# A minibinder against tropinone reductase I

A tryptophan near the N terminus marks one end of the site on this target, a sequence from the flowering-plant enzyme tropinone reductase I. Every structure and binding outcome here comes from computation, not experiment.

Target sequence: MRWSLEGKTALVTGGSRGIGHAIVEELAKFGAIVHTCCRKESELEKCLEKWKKKGFKVTGSVCDVSQGDQREKLMEAVSSIFQGKLNILVSLMI

Starting binder: EVKKIKLKNIPIEIKKFKSEEDLKKESGDYPGLPGKEKYKEFKKNKNPVDPIVFVVDGNYYILKPLKKPSSEEEIKEAAIQMVKEIAKLLN

The two are predicted to dock like this:
């Protein structure tokens, strides 16, 4: 039996490398619409370009999740992008 | 309330919380992101396993790998299994 995440929305913090990057890719392969973040714009842009070429529905923000004000701005962006609906949050602390 | 699963050689604990408040006691600030002080404490402790917090349609979970994935293969397999668990929760 195959599971699908088509039409589901997800936020993955720290998605530019490591397990976060792998989770973003797997969520998108299952059909989810994904927003991710990382601290470095250059890393984010490289990932987003790569994912766009693969046909994955991924957007991104630069965010240092250790900073409360940046977390708040991230959640505002996520709410705007997903029109207030977030099904899946994956919070990575790296 | 606690479900234990094994992903290859990485045992994983999935803990479900009844409320956002209970999740925040474990993880810090909503929406499941760690609070500033908890985040600093976690980084200082050089924790060998980073907890992964996820919220699925108003259900609050923490997924705790009990052993850190250390190779690209282990990382990919852990991600595959975690996404499968998330998909099960939504279907």
């Amino acid at each position: 039996m195959r599971w699908s995440l088509e039409g589901k929305t997800a936020l993955v913090t720290g998605g530019s490398r490591g397990i976060g990057h792998a989770i973003v890719e797997e969520l998108a392969k299952f059909g989810a619409i994904v927003h991710t973040c990382c601290r470095k714009e250059s890393e984010l842009e490289k990932c987003l370009e790569k994912w766009k070429k693969k046909g994955f529905k991924v957007t991104g923000s630069v965010c240092d999740v250790s900073q409360g004000d940046q977390r708040e701005k991230l959640m505002e962006a996520v709410s705007s992008i997903f029109q207030g609906k977030l099904n899946i949050l994956v919070s990575l602390m790296i | 309330e606690v479900k234990k699963i094994k992903l290859k050689n990485i045992p994983i604990e999935i803990k479900k919380f009844k409320s956002e408040e209970d999740l925040k006691k474990e993880s810090g600030d909503y929406p499941g992101l760690p609070g500033k002080e908890k985040y600093k404490e976690f980084k200082k402790n050089k924790n060998p396993v980073d907890p992964i917090v996820f919220v699925v349609d108003g259900n609050y979970y923490i997924l705790k790998p009990l052993k850190k994935p250390s190779s690209e293969e282990e990382i990919k397999e852990a991600a595959i299994q975690m996404v499968k668990e998330i998909a099960k929760l939504l279907n």

The starting binder's third helix runs from target I19 past F30 to that tryptophan, W3. Its second strand pairs with target N87 to S91, while its second helix and the preceding loop lie against target R71 and M93. Each design modifies the best design so far, and all substitutions are in the binder.

## The paired strand and third helix

Design 1 combines D50R, F54V and K76N, and predicted binding holds about steady. Loop residue R50 reaches target I94, the smaller V54 largely loses target V90, and N76 removes a positive charge near target K29. Gains and losses may cancel.

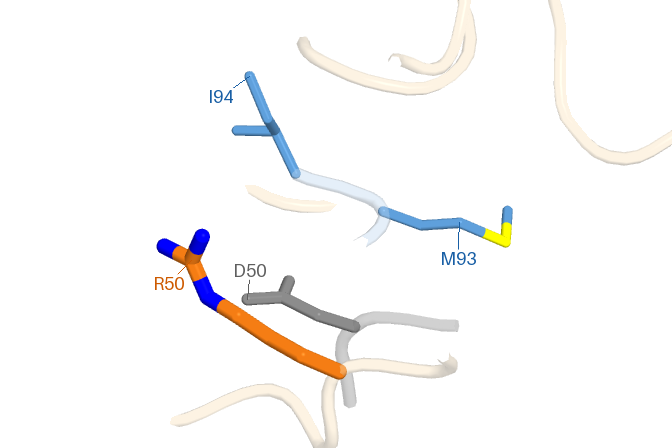
D50R near target M93 and I94, with the old side chain gray, the new one orange and target residues blue. Dashes in these pictures mark polar contacts in a single prediction; the text goes by what most predictions agree on, which may be fewer bonds.

P34A, A79L and L90F, in design 2, are predicted to weaken binding. In the helix, L79 adds target I19 and F90 adds target N87, but loop residue 34 leaves target M93. That loss or crowding along the helix could be responsible.

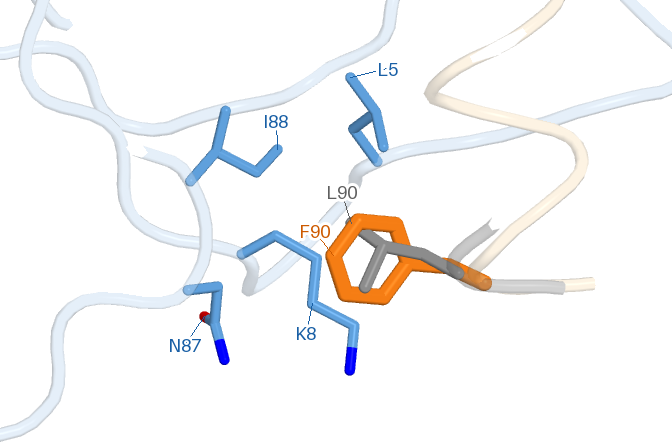
L90F beside target L5, K8, N87 and I88.

Design 3 joins L90F with V55A and I75T and is predicted to weaken binding. A55 keeps its backbone pairing with target L89 but loses the side-chain packing. T75 still meets target I19, though its hydroxyl probably suits that hydrocarbon less well.

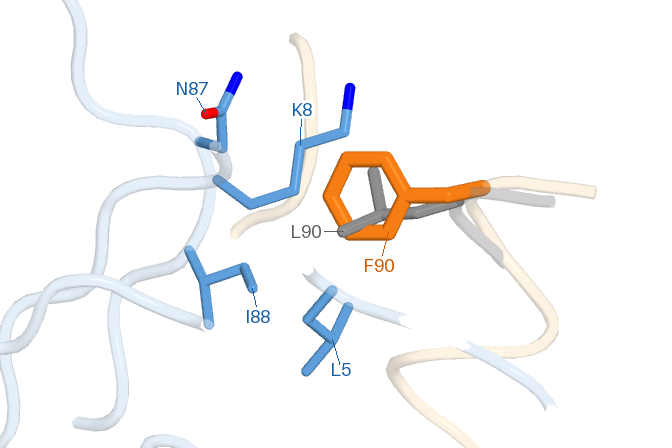
L90F in design 3, with target L5, K8, N87 and I88.

With V83E, K84L and N91T, design 4 is predicted to weaken binding. Binder V83 rests against target E26, L27 and F30; glutamate loses L27 and sets a negative charge beside E26, a plausible penalty. T91 also drops a hydrogen bond to the target's S4 backbone.

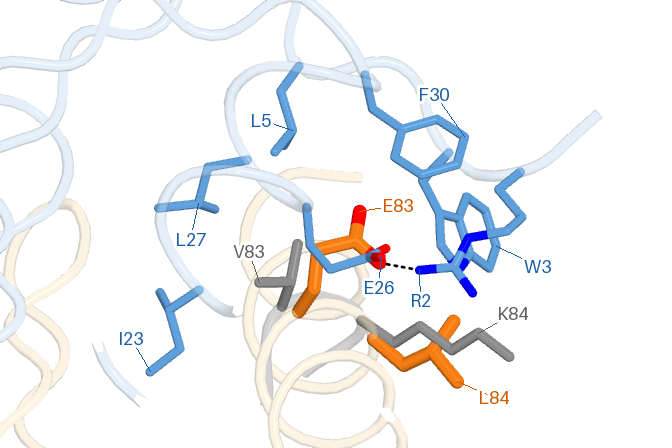
V83E and K84L near target W3, E26, L27 and F30.

## The loops facing target R71 and M93

Design 5, K36Y with K76I, leaves predicted binding about the same. Y36, in the second helix, settles against target R71, and I76 removes the like-charge pairing with target K29. Perhaps offsetting this, binder G32 loses its hydrogen bond to target S91.

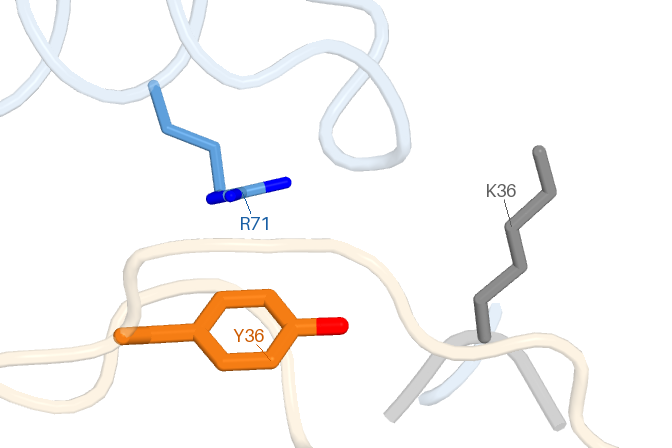
K36Y beside target R71, with the old binder laid onto the new pose.

L33G and P51I make little predicted difference in design 6. Glycine gives up leucine's packing against target R71, while I51 takes over proline's contact with target M93. In this pose, the leucine appears dispensable.

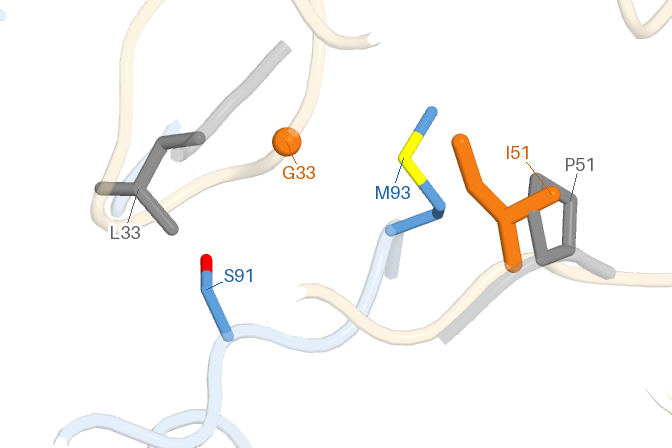
L33G and P51I near target S91 and M93, with the old binder overlaid on the new pose.

Design 7 carries P31W, V56N and A79I, with predicted binding essentially unchanged. W31 covers target M75 and L89 just as proline does, N56 stays marginal, and I79 trades target A22 for I19. A larger residue at 79 can thus be tolerated, at least in this company.

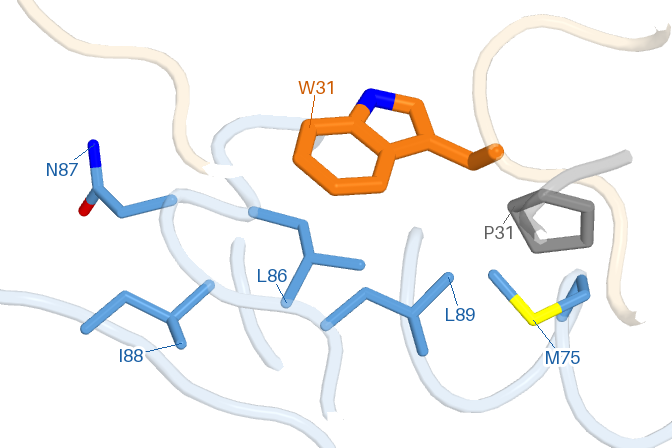
P31W beside target M75 and L86 to L89.

## The strand edge and the surface from target I19 to W3

V55W and A79V, in design 8, are predicted to weaken binding. W55 keeps its backbone pairing and spreads over target L86 to L89, and V79 adds target I19 and E26, while binder L90 leaves target L5. The added bulk may touch more surface yet fit it less well.

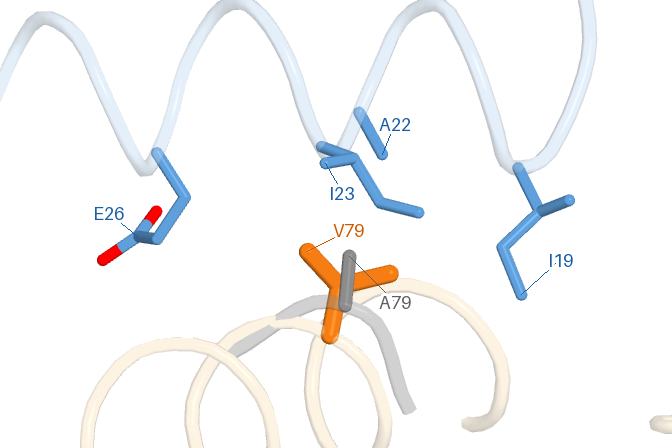
A79V among target I19, A22, I23 and E26.

For design 9, with P34I, K36N and K84Y, predicted binding stays roughly level. Residue 34 leaves target M93, and N36 finds no lasting partner. On the third helix, Y84 lays its ring against target W3, possibly compensating.

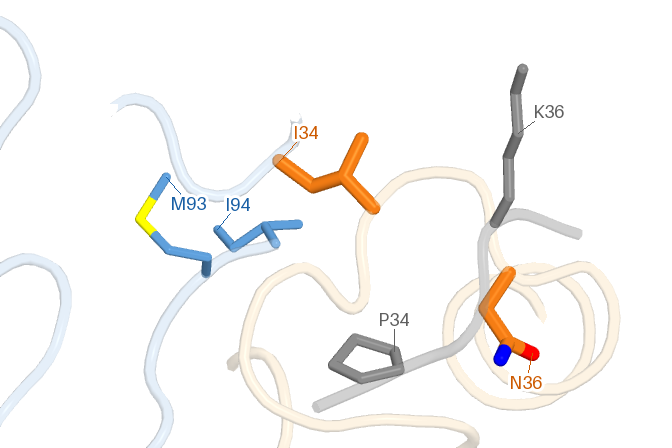
P34I and K36N with target M93 and I94, the old binder laid onto the new pose.

Design 10 introduces V55F, V56G and V83W and is predicted to weaken binding greatly. No reliable pose emerges, so contacts cannot explain the result. Large rings replacing the interface valines may clash, and glycine may loosen the strand.

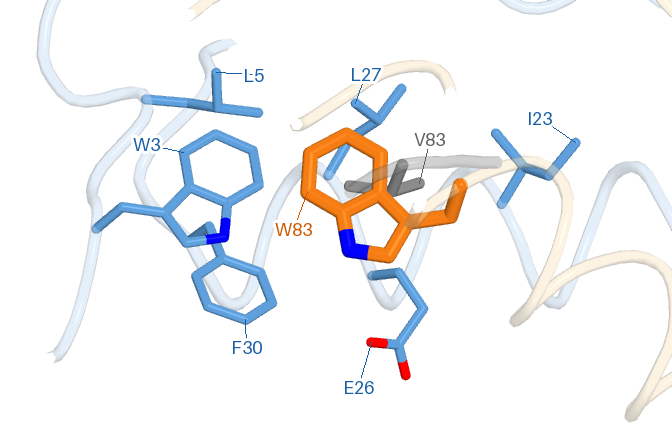
V83W with target W3, L5, I23, E26, L27 and F30.

Design 11 introduces I52D, V56I and A87I and is predicted to strengthen binding. Where V56 only grazes target N87, I56 packs against target I88. I87 offers more hydrocarbon than alanine to the same target W3, L5 and F30, and D52 retains target L92. The pose shifts, bringing binder K84 onto target W3. Fuller hydrophobic packing is a likely reason, though no substitution is isolated. All three carry forward in the best design so far.

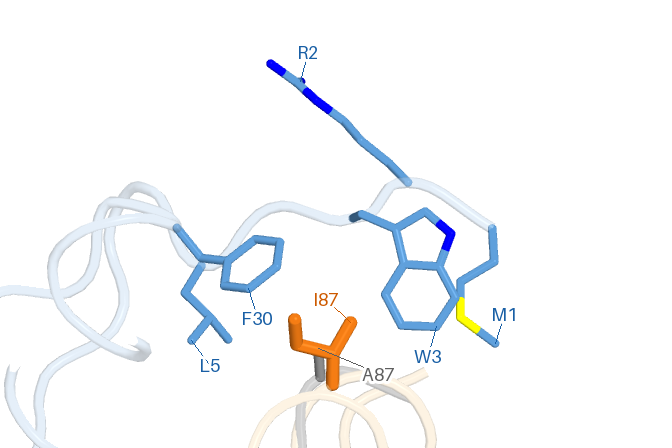
A87I beside target M1, R2, W3, L5 and F30.

## The loops and helices flanking the strand

In design 12, L33F and D57P are predicted to weaken binding. The pose moves, and F33 reaches target T13, R71 and M75, where leucine only brushes M75. Just past the strand, however, P57 loses aspartate's hydrogen bonds to target N87. Proline has neither a backbone NH nor a polar side chain, which may contribute.

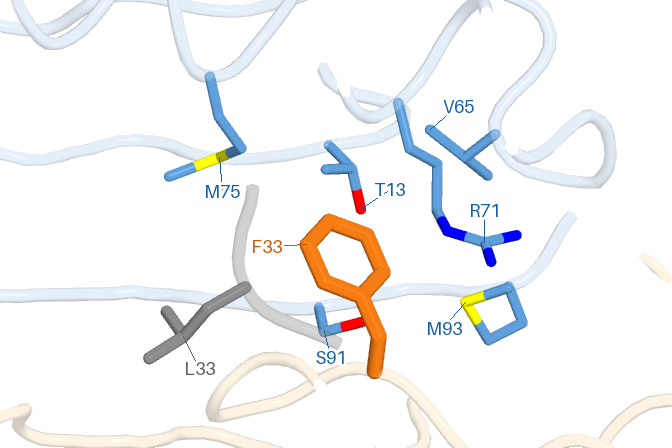
L33F near target T13, R71 and M75, with the old binder overlaid on the new pose.

F42Q, I75T and A79R, in design 13, are predicted to weaken binding sharply. The variant cannot be placed with confidence. Binder F42 ordinarily covers target M93, I75 covers I19, and A79 covers A22 and I23, so polar or charged replacements probably suit these nonpolar surfaces poorly.

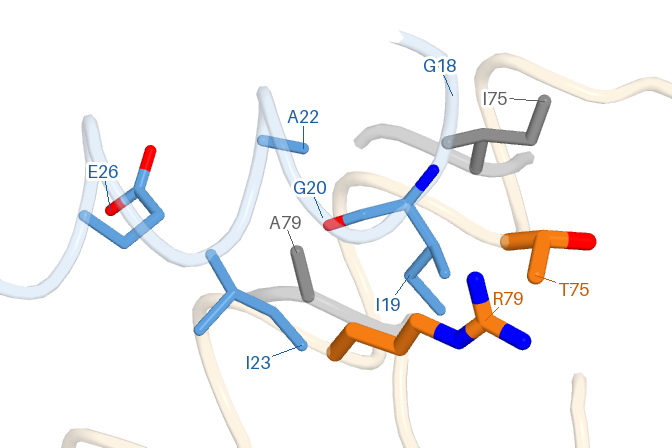
A79R and I75T near target I19, A22, I23 and E26, with the variant laid onto the earlier pose.

Design 14 pairs P31L with M82L and is predicted to strengthen binding. Neither leucine makes much contact, and helix residue 82 even eases off target I19, so their own contacts do not explain the gain.

The pose shifts, however, and the strand changes register. Binder D52, F54 and I56 now pair with target S91, L89 and N87, replacing V53, V55 and D57 in those roles. Binder D50 hydrogen-bonds to the backbone of target M93 and I94, and binder L33 lies across target R71, M75 and L89. This rearrangement may supply the benefit. Both substitutions join the best design so far.

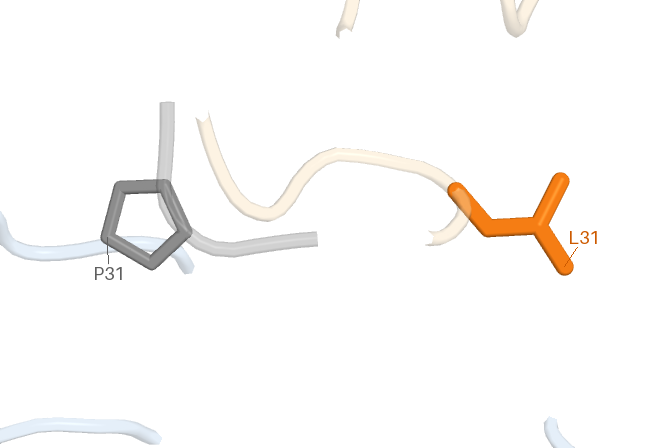
P31L, with the old binder laid onto the new pose and no target residue close enough to draw.

Applied to this background in design 15, L33F and D57P are predicted to weaken binding severely. F33 keeps target R71 but exchanges M75 and L89 for V65 and M93. P57 reaches target L86 and I88, and binder V55 resumes pairing with target L89. Since D57 has no steady partner to lose here, a disturbed loop and register seem the likelier cause.

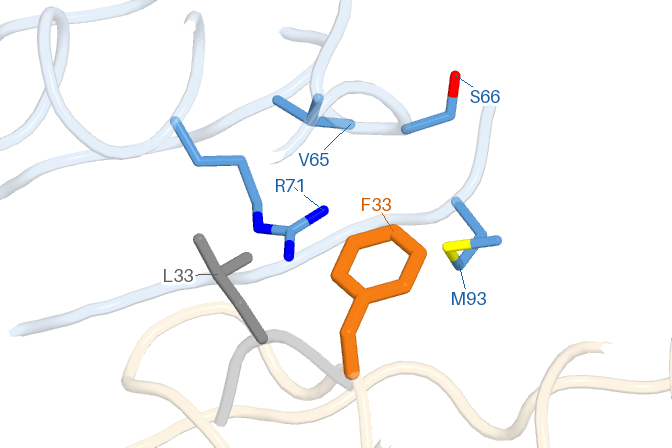
L33F near target V65, S66, R71 and M93, with the old binder overlaid on the new pose.

Design 16, L33I with K36D, is predicted to weaken binding. I33 retains only target R71, D36 has no steady contact, and binder P34 loses its backbone hydrogen bond to R71. Leucine's shape, beyond its hydrophobicity, may matter in this pose.

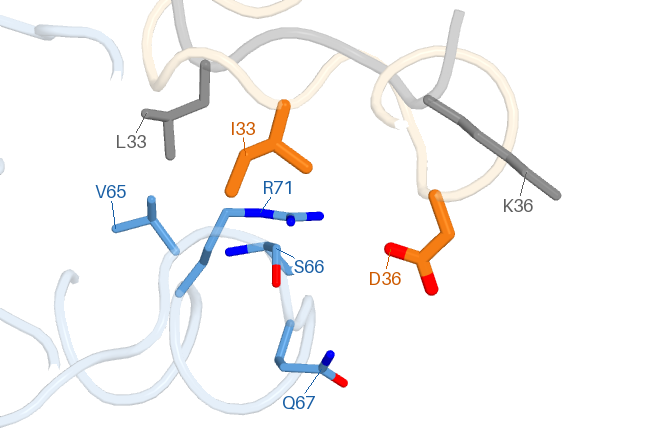
L33I and K36D near target V65, S66, Q67 and R71, with the old binder laid onto the new pose.

D50N and F54V, in design 17, are predicted to weaken binding greatly. N50 loses the hydrogen bonds to target M93 and I94, V54 loses both pairing and packing with target L89, and the strand slips back toward its earlier register. Design 1 tolerates F54V and a substitution at 50, which suggests that these positions matter more once the register changes.

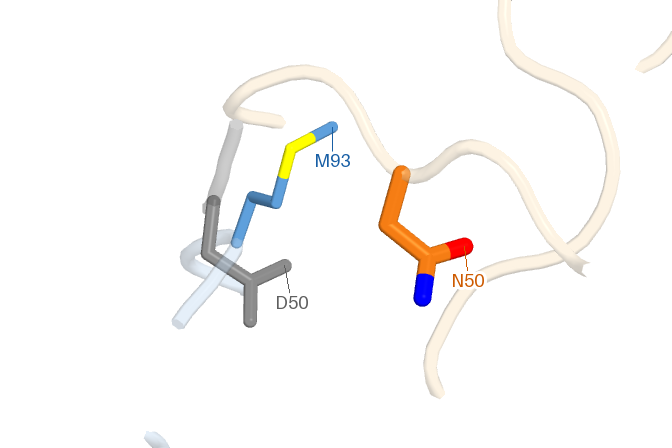
D50N beside target M93, with the old binder overlaid on the new pose.

## The whole interface

Design 14 is the best overall. Together, its P31L, I52D, V56I, M82L and A87I are predicted to strengthen binding greatly over the start, and its modelled interface is confident.

Final binder: EVKKIKLKNIPIEIKKFKSEEDLKKESGDYLGLPGKEKYKEFKKNKNPVDPDVFVIDGNYYILKPLKKPSSEEEIKEAAIQLVKEIIKLLN

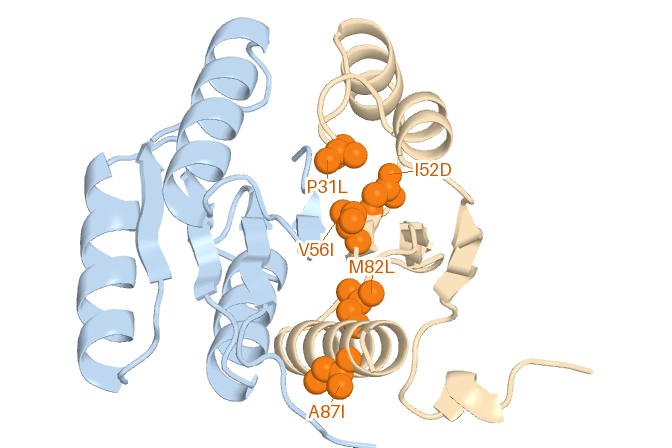
The final complex, with the target pale blue, the binder pale orange and side chains that differ from the start as orange spheres.

The predictions favor a strand paired with target N87 to S91 through binder positions 52, 54 and 56, with phenylalanine at 54 against target L89 and aspartate at 50 bonding to the target's backbone. Beside it, they favor leucine at 33 across target R71, M75 and L89, and the best design keeps aromatic Y39 and F42 over target M93.

Along the third helix, they favor nonpolar side chains: isoleucine at 75 on target I19, alanine at 79 on A22 and I23, compact valine at 83 on L27 and F30, isoleucine at 87 on W3, L5 and F30, and leucine at 90 on I88.

They disfavor designs with charge at 79 or 83, tryptophan at 83, threonine at 75, alanine or large rings at 55, proline at 57, or phenylalanine at 33 or 90. Because every design changes several residues, each preference is an inference, and it can change with the strand's register.